# Minibinder variants against a bacterial glutathione peroxidase

Target, bacterial glutathione peroxidase: MSIYDFEVARTNGDKYSLSEYKGKAILIVNTASECGFTPQFEGLEKLYQEYKDKGFVVLGFPCNQFGNQEPGDSNEAYQNCKLNYGVTFPMHEKIKVNGPEQHPLYDYLTTAKKGILNGKIKWNFTKFLINKDGDVVNRYSPQKSPDQLRNDIEELL

Starting binder: MKKHKVLEFTQEEMENMSAKEVYELAKKYLEEYEELIIIVHEDDGDTTLIFYLENGEVYVIIKNPGQPNQHPVWKITKDGPDYVYVYYEQ

Modelled complex:
């Protein structure tokens, strides 16, 4: 099983397969537009712009499971990211990352890479790095700034 | 009752502890201390875990560096942690 076996929904609900990203390194991030880490959107966009032409993509997944910091619908989450932080990397429909309604992608990611205490997502802006073959190669705590991921990303390009 | 105990672990040491081991460690120290503080040394900064008892249950505040006013709180059981709420630091 690889990342390419999973389907996700764009902000408007249109579904597609992550196999669309075969051959690219992927950074997957659960986000919230009212979180204290929202300045990380700017850093994530900078990474995307810097590396997108070298086979890199950032995938953002809005989630309201931590402190009600993404209370609006999927379109509101998208508009907040776009308007406030200039996000152009793919954003998606709001999902759940833990619990009985956990999106299957996050079951796969958290099984592949655990954090402290266990595999559950512990806060907004938890990051997973996927190589060009679709393997989950790293997981990063919320405080890990996007700029600090550069060397890891470059090694996969 | 003493105020707090501080322990320090590497990220690897902390990740290798089972849910039961963390629970038992916290229960042991919280018999004597109001809080158990575990500093987890990570490459990009220390994560501070603050364990306390409330109504006989073990809770942990996860303090991530760079976000000083919003910290997730998890309930720790022998079967693992469950998210509860956000602690807002004054």
């Amino acid at each position: 099983m690889s990342i390419y076996d999973f389907e996700v929904a764009r902000t408007n609900g249109d579904k597609y397969s992550l196999s669309e990203y075969k051959g690219k390194a992927i950074l997957i991030v659960n986000t919230a537009s009212e979180c204290g880490f929202t300045p990380q959107f700017e850093g994530l966009e900078k990474l995307y712009q810097e590396y997108k032409d070298k086979g890199f993509v950032v995938l953002g997944f809005p989630c309201n499971q931590f402190g009600n910091q993404e209370p609006g619908d999927s379109n509101e989450a998208y508009q907040n990211c776009k308007l406030n932080y200039g996000v152009t990397f793919p954003m998606h429909e709001k999902i759940k990352v833990n619990g009985p309604e956990q999106h299957p992608l996050y079951d796969y990611l958290t099984t592949a890479k655990k954090g402290i205490l266990n595999g559950k997502i512990k806060w907004n802006f938890t990051k997973f790095l996927i190589n060009k073959d679709g393997d989950v190669v790293n997981r990063y705590s919320p405080q890990k700034s996007p700029d600090q991921l550069r060397n890891d990303i470059e090694e996969l390009l | 009752m003493k105020k707090h105990k501080v322990l320090e672990f590497t990220q690897e040491e902390m990740e290798n502890m089972s849910a039961k081991e963390v629970y038992e460690l916290a229960k042991k120290y919280l018999e004597e201390y109001e809080e158990l503080i575990i500093i987890v040394h990570e490459d990009d900064g220390d994560t501070t875990l603050i364990f306390y008892l409330e109504n006989g249950e073990v809770y942990v505040i996860i303090k991530n560096p760079g976000q000083p006013n919003q910290h997730p709180v998890w309930k720790i059981t022998k079967d693992g942690p469950d998210y509860v709420y956000v602690y807002y630091e004054q």

All structures and outcomes here come from comparing computed models of the interface, not from measurement.

## The binder's strands

Upon P72V, the complex with the target is predicted to form less readily. In the parent, the best design so far, P72 of strand 5 rests against target W123. The candidate has no reliable docked position, so it is only an inference that proline's compact ring suits the indole better than branched valine.

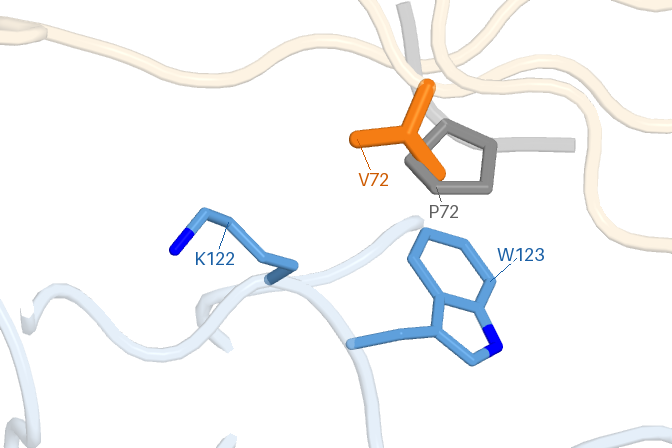
P72V beside target K122 and W123, with the old side chain gray, the new one orange and target residues blue. Only one of the repeated predictions is pictured each time, with dashes for its possible hydrogen bonds; the text follows the consensus of the predictions, so the two can differ.

With Y83L introduced, the binder's predicted affinity falls. Y83, on strand 6, lies against target F66 and hydrogen-bonds to the backbone of target G67. Leucine has neither the ring nor the hydroxyl, and the model is too uncertain to say which is missed.

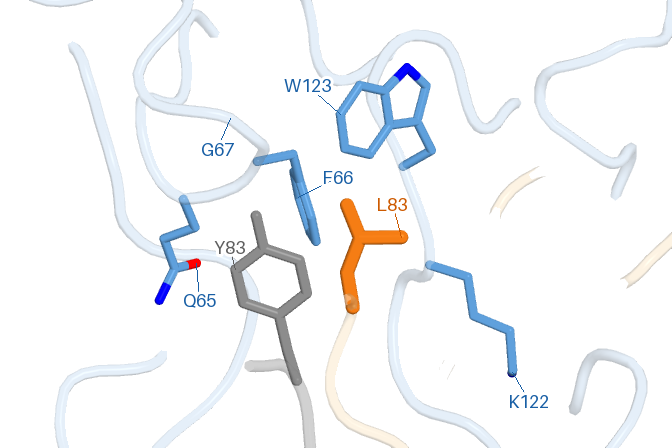
Y83L near target F66, G67 and W123.

The T47S variant is expected to bind less tightly than the parent. T47, on strand 3, hydrogen-bonds to target Q143. Serine retains a hydroxyl, so the cost may lie in losing threonine's methyl group and strand preference, though the binding geometry is unresolved.

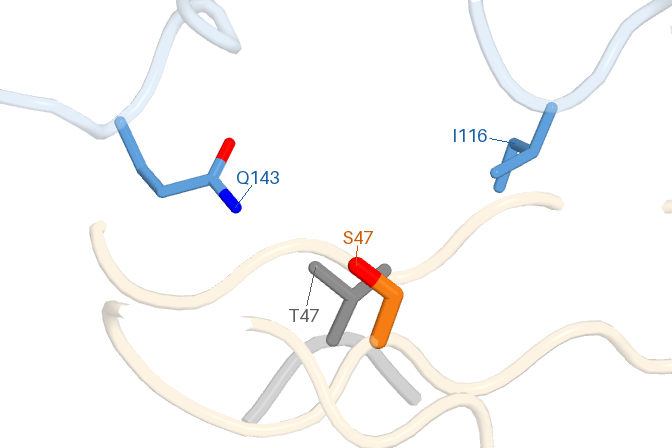
T47S with target I116 and Q143.

Q70N/W74N on the binder: predicted binding down against the parent. On strand 5, Q70 hydrogen-bonds to target Q69 and the G36 backbone, while W74 covers target K120, I121 and K122. Asparagine shortens the first reach and removes the second's broad surface. No dependable complex emerges, and the two effects cannot be separated.

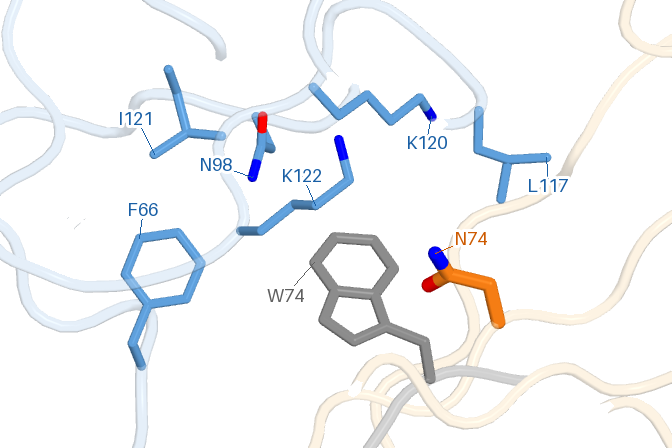
W74N facing target K120, I121 and K122.

For the I62P variant, the computed verdict is an impaired binder. I62, on strand 4, contacts target K122. Proline lacks a backbone NH and fits strands poorly, so local distortion is plausible, although the candidate cannot be placed with confidence.

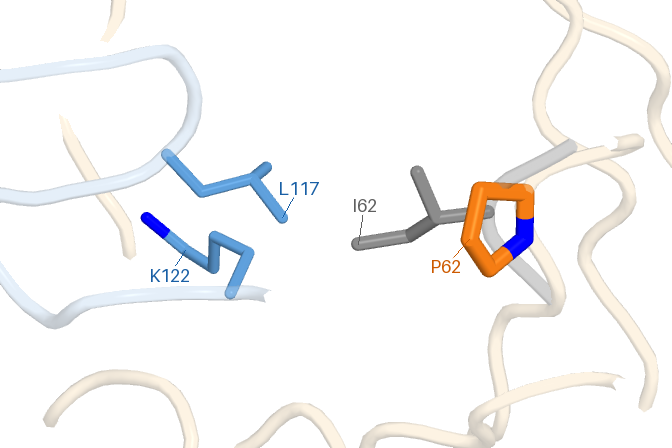
I62P, laid onto the parent's pose, near target L117 and K122.

In the predictions, Q70F appears to compromise binding. Phenylalanine cannot make glutamine's hydrogen bonds to target G36 and Q69. The docking is uncertain, but this site probably prefers a polar group with enough reach. The starting design remains the parent.

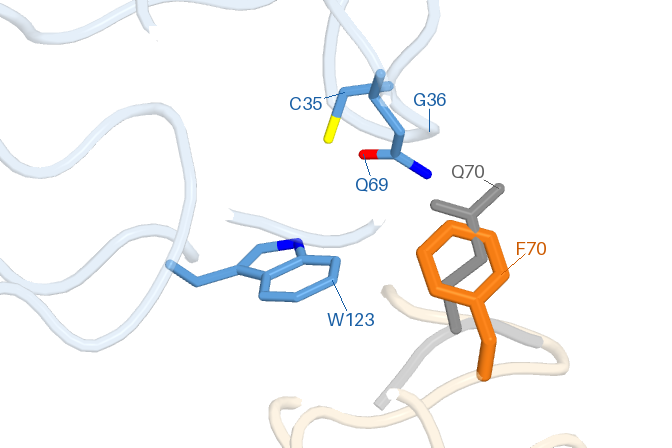
Q70F beside target G36 and Q69.

## Around target F37, F66 and W123

Upon N64Y, the modelled complex forms far more readily. N64, on strand 4, contacts target Q143, whereas tyrosine extends to target F37, W123 and P142. Its ring likely covers a nonpolar patch that a small amide leaves exposed. This candidate becomes the parent.

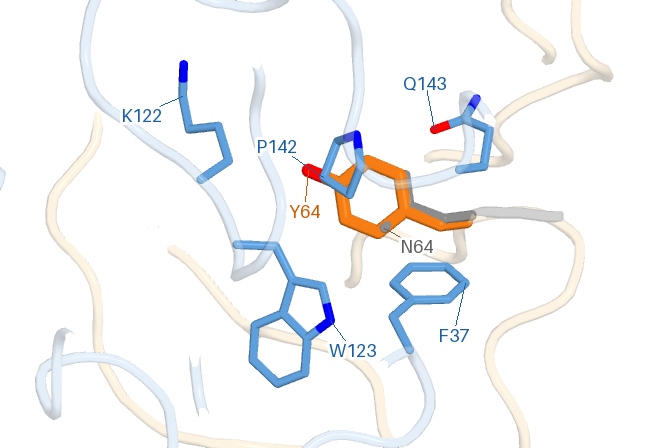
N64Y among target F37, W123, P142 and Q143.

With E15L/Q67W introduced, computed affinity drops. In helix 1, E15 sits against target G115 and I116; leucine meets target K114 and G115, with a backbone hydrogen bond to K114. In the binder loop, W67 keeps contact with target F37 and W123 and adds C35 and P142, but loses glutamine's hydrogen bond to W123. Binder Y64 also leaves target F37. Tryptophan may crowd the patch, though neither mutation is tested alone.

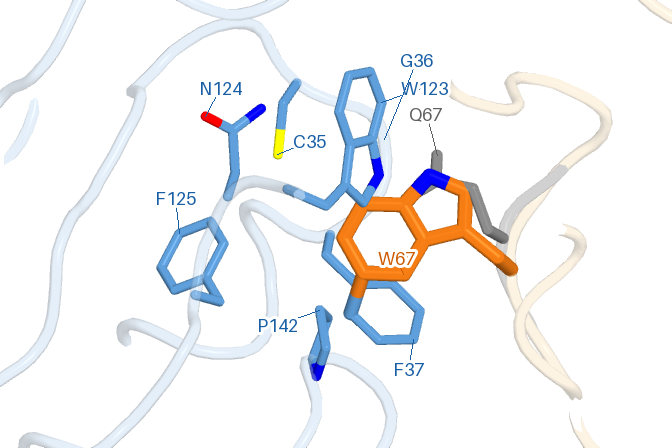
Q67W with target C35, F37, W123 and P142.

The Y83L variant, now built on N64Y, is predicted to bind far less tightly than the parent. Leucine still touches target F66, but the hydrogen bond to target G67 disappears, as does the one from binder Q67 to target W123. Removing the aromatic side chain may unsettle the neighbouring interface too.

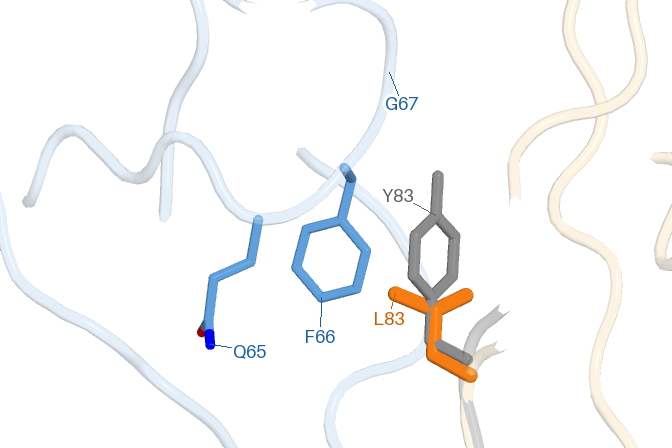
Y83L beside target Q65, F66 and G67.

## Target loops around Q143 and L117

D44G on the binder: modelled binding up against the parent. Loop residue D44 lies against target Q143 and K144, while glycine only grazes that region. Binder D43 now contacts target K144 and forms a salt bridge with it, despite nearing the like-charged target D152. Glycine's flexibility may let the loop settle more comfortably. D44G is carried forward.

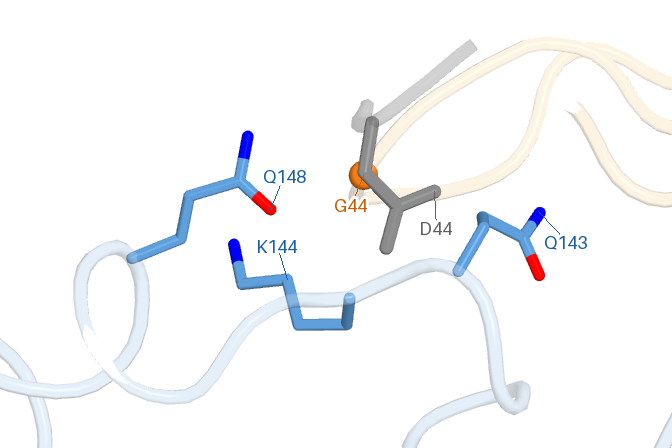
D44G near target Q143, K144 and Q148.

For P65E/P81L, the predicted verdict is an improved binder. Loop residue P65 rests on target Q143, which glutamate hardly reaches. On strand 6, L81 preserves the contact with target N118 and the backbone hydrogen bond to target K120, and adds target L117. Binder M14 and V22 also meet L117, and binder A19 bonds to it backbone to backbone.

Enclosing this leucine plausibly outweighs the lost links from binder E42 to target Q143 and from binder L49 to target I116. Neither mutation is isolated, and both join the parent.

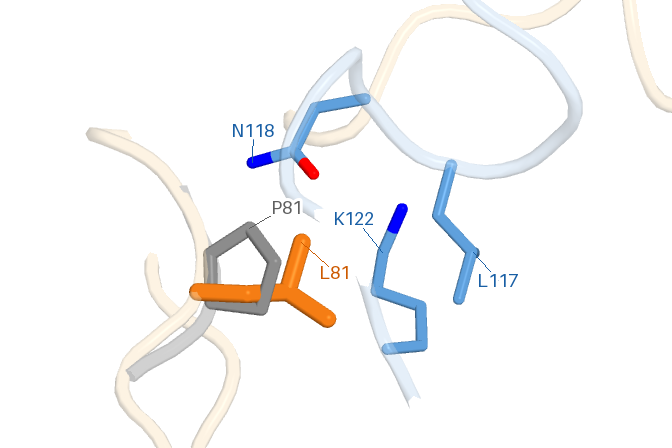
P81L with target L117, N118 and K122.

## Around target K122, W123 and K144

By computation, Q67K/W74E appears to compromise binding severely. K67 only skims target G36 and F37, giving up glutamine's packing and hydrogen bond with target W123. E74 makes a salt bridge with target K122, but loses tryptophan's contacts with target F66, K120 and I121 and its bond to the K122 backbone. Binder M14 and A19 also release target L117. The charge pair and new contacts elsewhere seem unable to replace so much close fit.

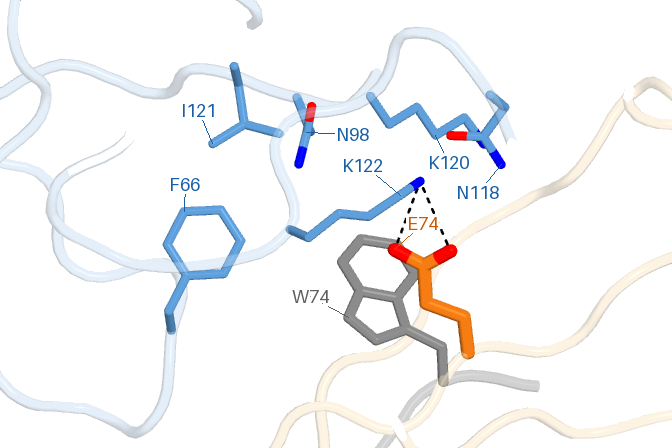
W74E facing target F66, K120, I121 and K122.

Upon G45S/Q67E, the complex is expected to form less readily. On strand 3, S45 still hydrogen-bonds to target Q143 and adds packing there. E67 keeps target F37 but loses W123, and binder M14 parts from target L117. Exchanging a neutral amide for a charge beside aromatic residues may be the cost, although serine could contribute.

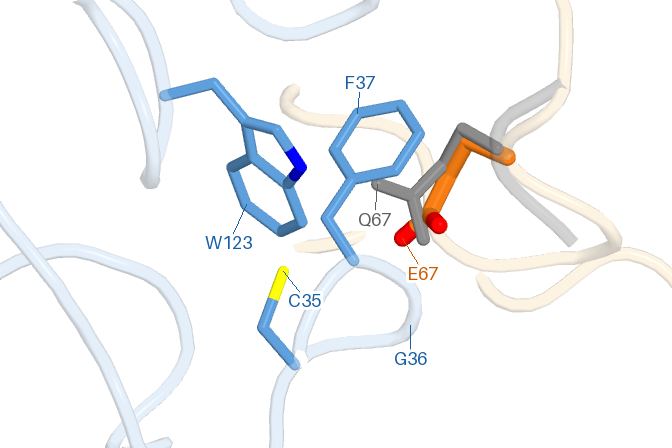
Q67E near target F37 and W123.

With D43S introduced, predicted affinity holds steady. The binder loop trades its salt bridge with target K144 for a hydrogen bond, and sheds a negative charge near target D152. Lost attraction and relieved repulsion may cancel. The parent keeps D43.

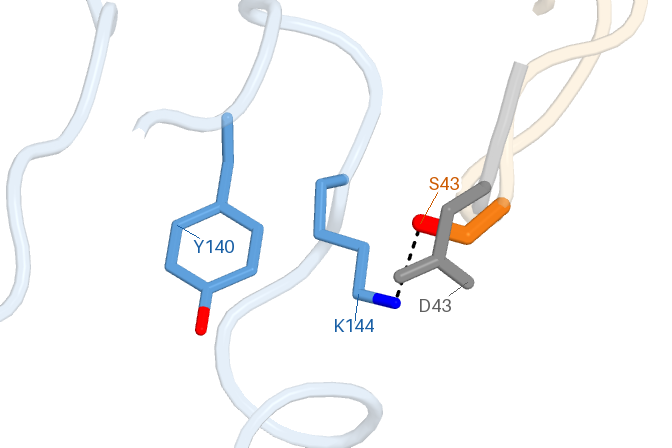
D43S with target Y140 and K144.

## Target F66 and other loop contacts

The Y83F variant is modelled to bind about as tightly as the parent. Phenylalanine loses the hydrogen bond to target G67 yet lies against both F66 and G67. Taken with Y83L, this suggests that the ring matters more than the hydroxyl. Y83 stays.

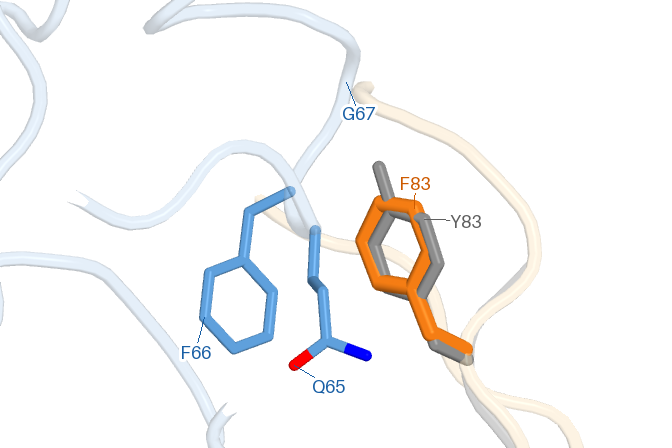
Y83F beside target F66 and G67.

E65D on the binder: computed binding flat against the parent. Either acidic side chain only brushes target F37 and Q143, so shortening this loop residue probably has little to disturb. E65 is retained.

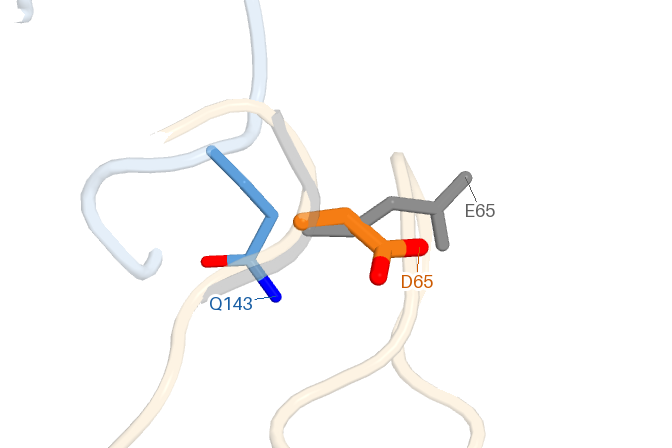
E65D near target Q143.

For V22F/P68I, the modelled verdict is an impaired binder. In helix 2, phenylalanine meets target L117 as valine does, while loop residue I68 loses proline's contact with target G36. Binder E42 gains a hydrogen bond to target Q143, and binder L81 reaches target K122. These mixed changes do not clearly explain the decline, and the parent stands.

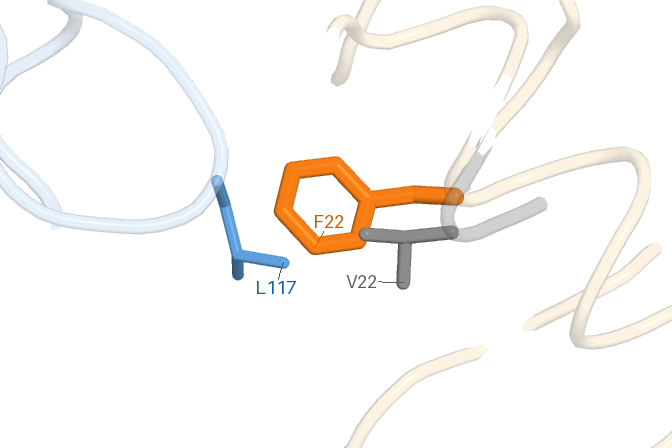
V22F beside target L117.

## The whole interface

The best design carries D44G/N64Y/P65E/P81L. It is predicted to bind far better than the start, with a confidently modelled interface.

Final binder: MKKHKVLEFTQEEMENMSAKEVYELAKKYLEEYEELIIIVHEDGGDTTLIFYLENGEVYVIIKYEGQPNQHPVWKITKDGLDYVYVYYEQ

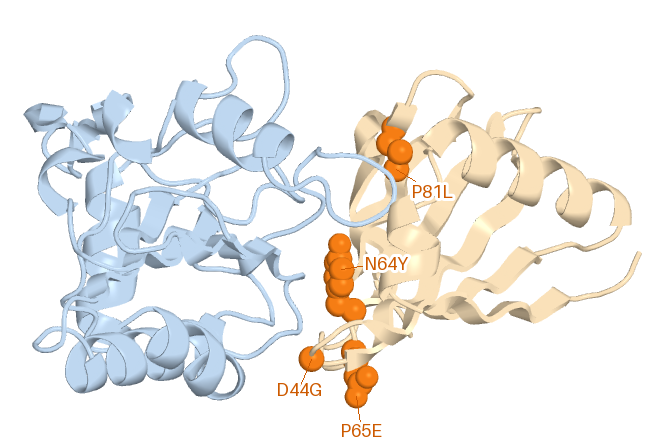
The final complex, with the target pale blue, the binder pale orange and side chains that differ from the start as orange spheres.

The predictions favor rings against this target's aromatic loop residues. The clearest cases are tyrosine at binder position 64, against target F37, W123 and P142, and tyrosine or phenylalanine at 83, against target F66. Single mutations also support keeping binder P72, T47, I62 and Q70.

Evidence from paired mutations is less direct. It favors a neutral amide at binder 67 that bonds to target W123, a broad tryptophan at 74 across target K120 to K122, and nonpolar cover for target L117 from binder M14, V22 and L81. Near target K144, glycine is preferred to aspartate at binder 44. Binder position 43 accepts aspartate or serine, and 65 accepts either acid.

The predictions argue against leucine at binder 83, proline in the strand at 62 and phenylalanine at the polar position 70. More tentatively, they disfavor bulk or charge at 67 and smaller polar residues at 74.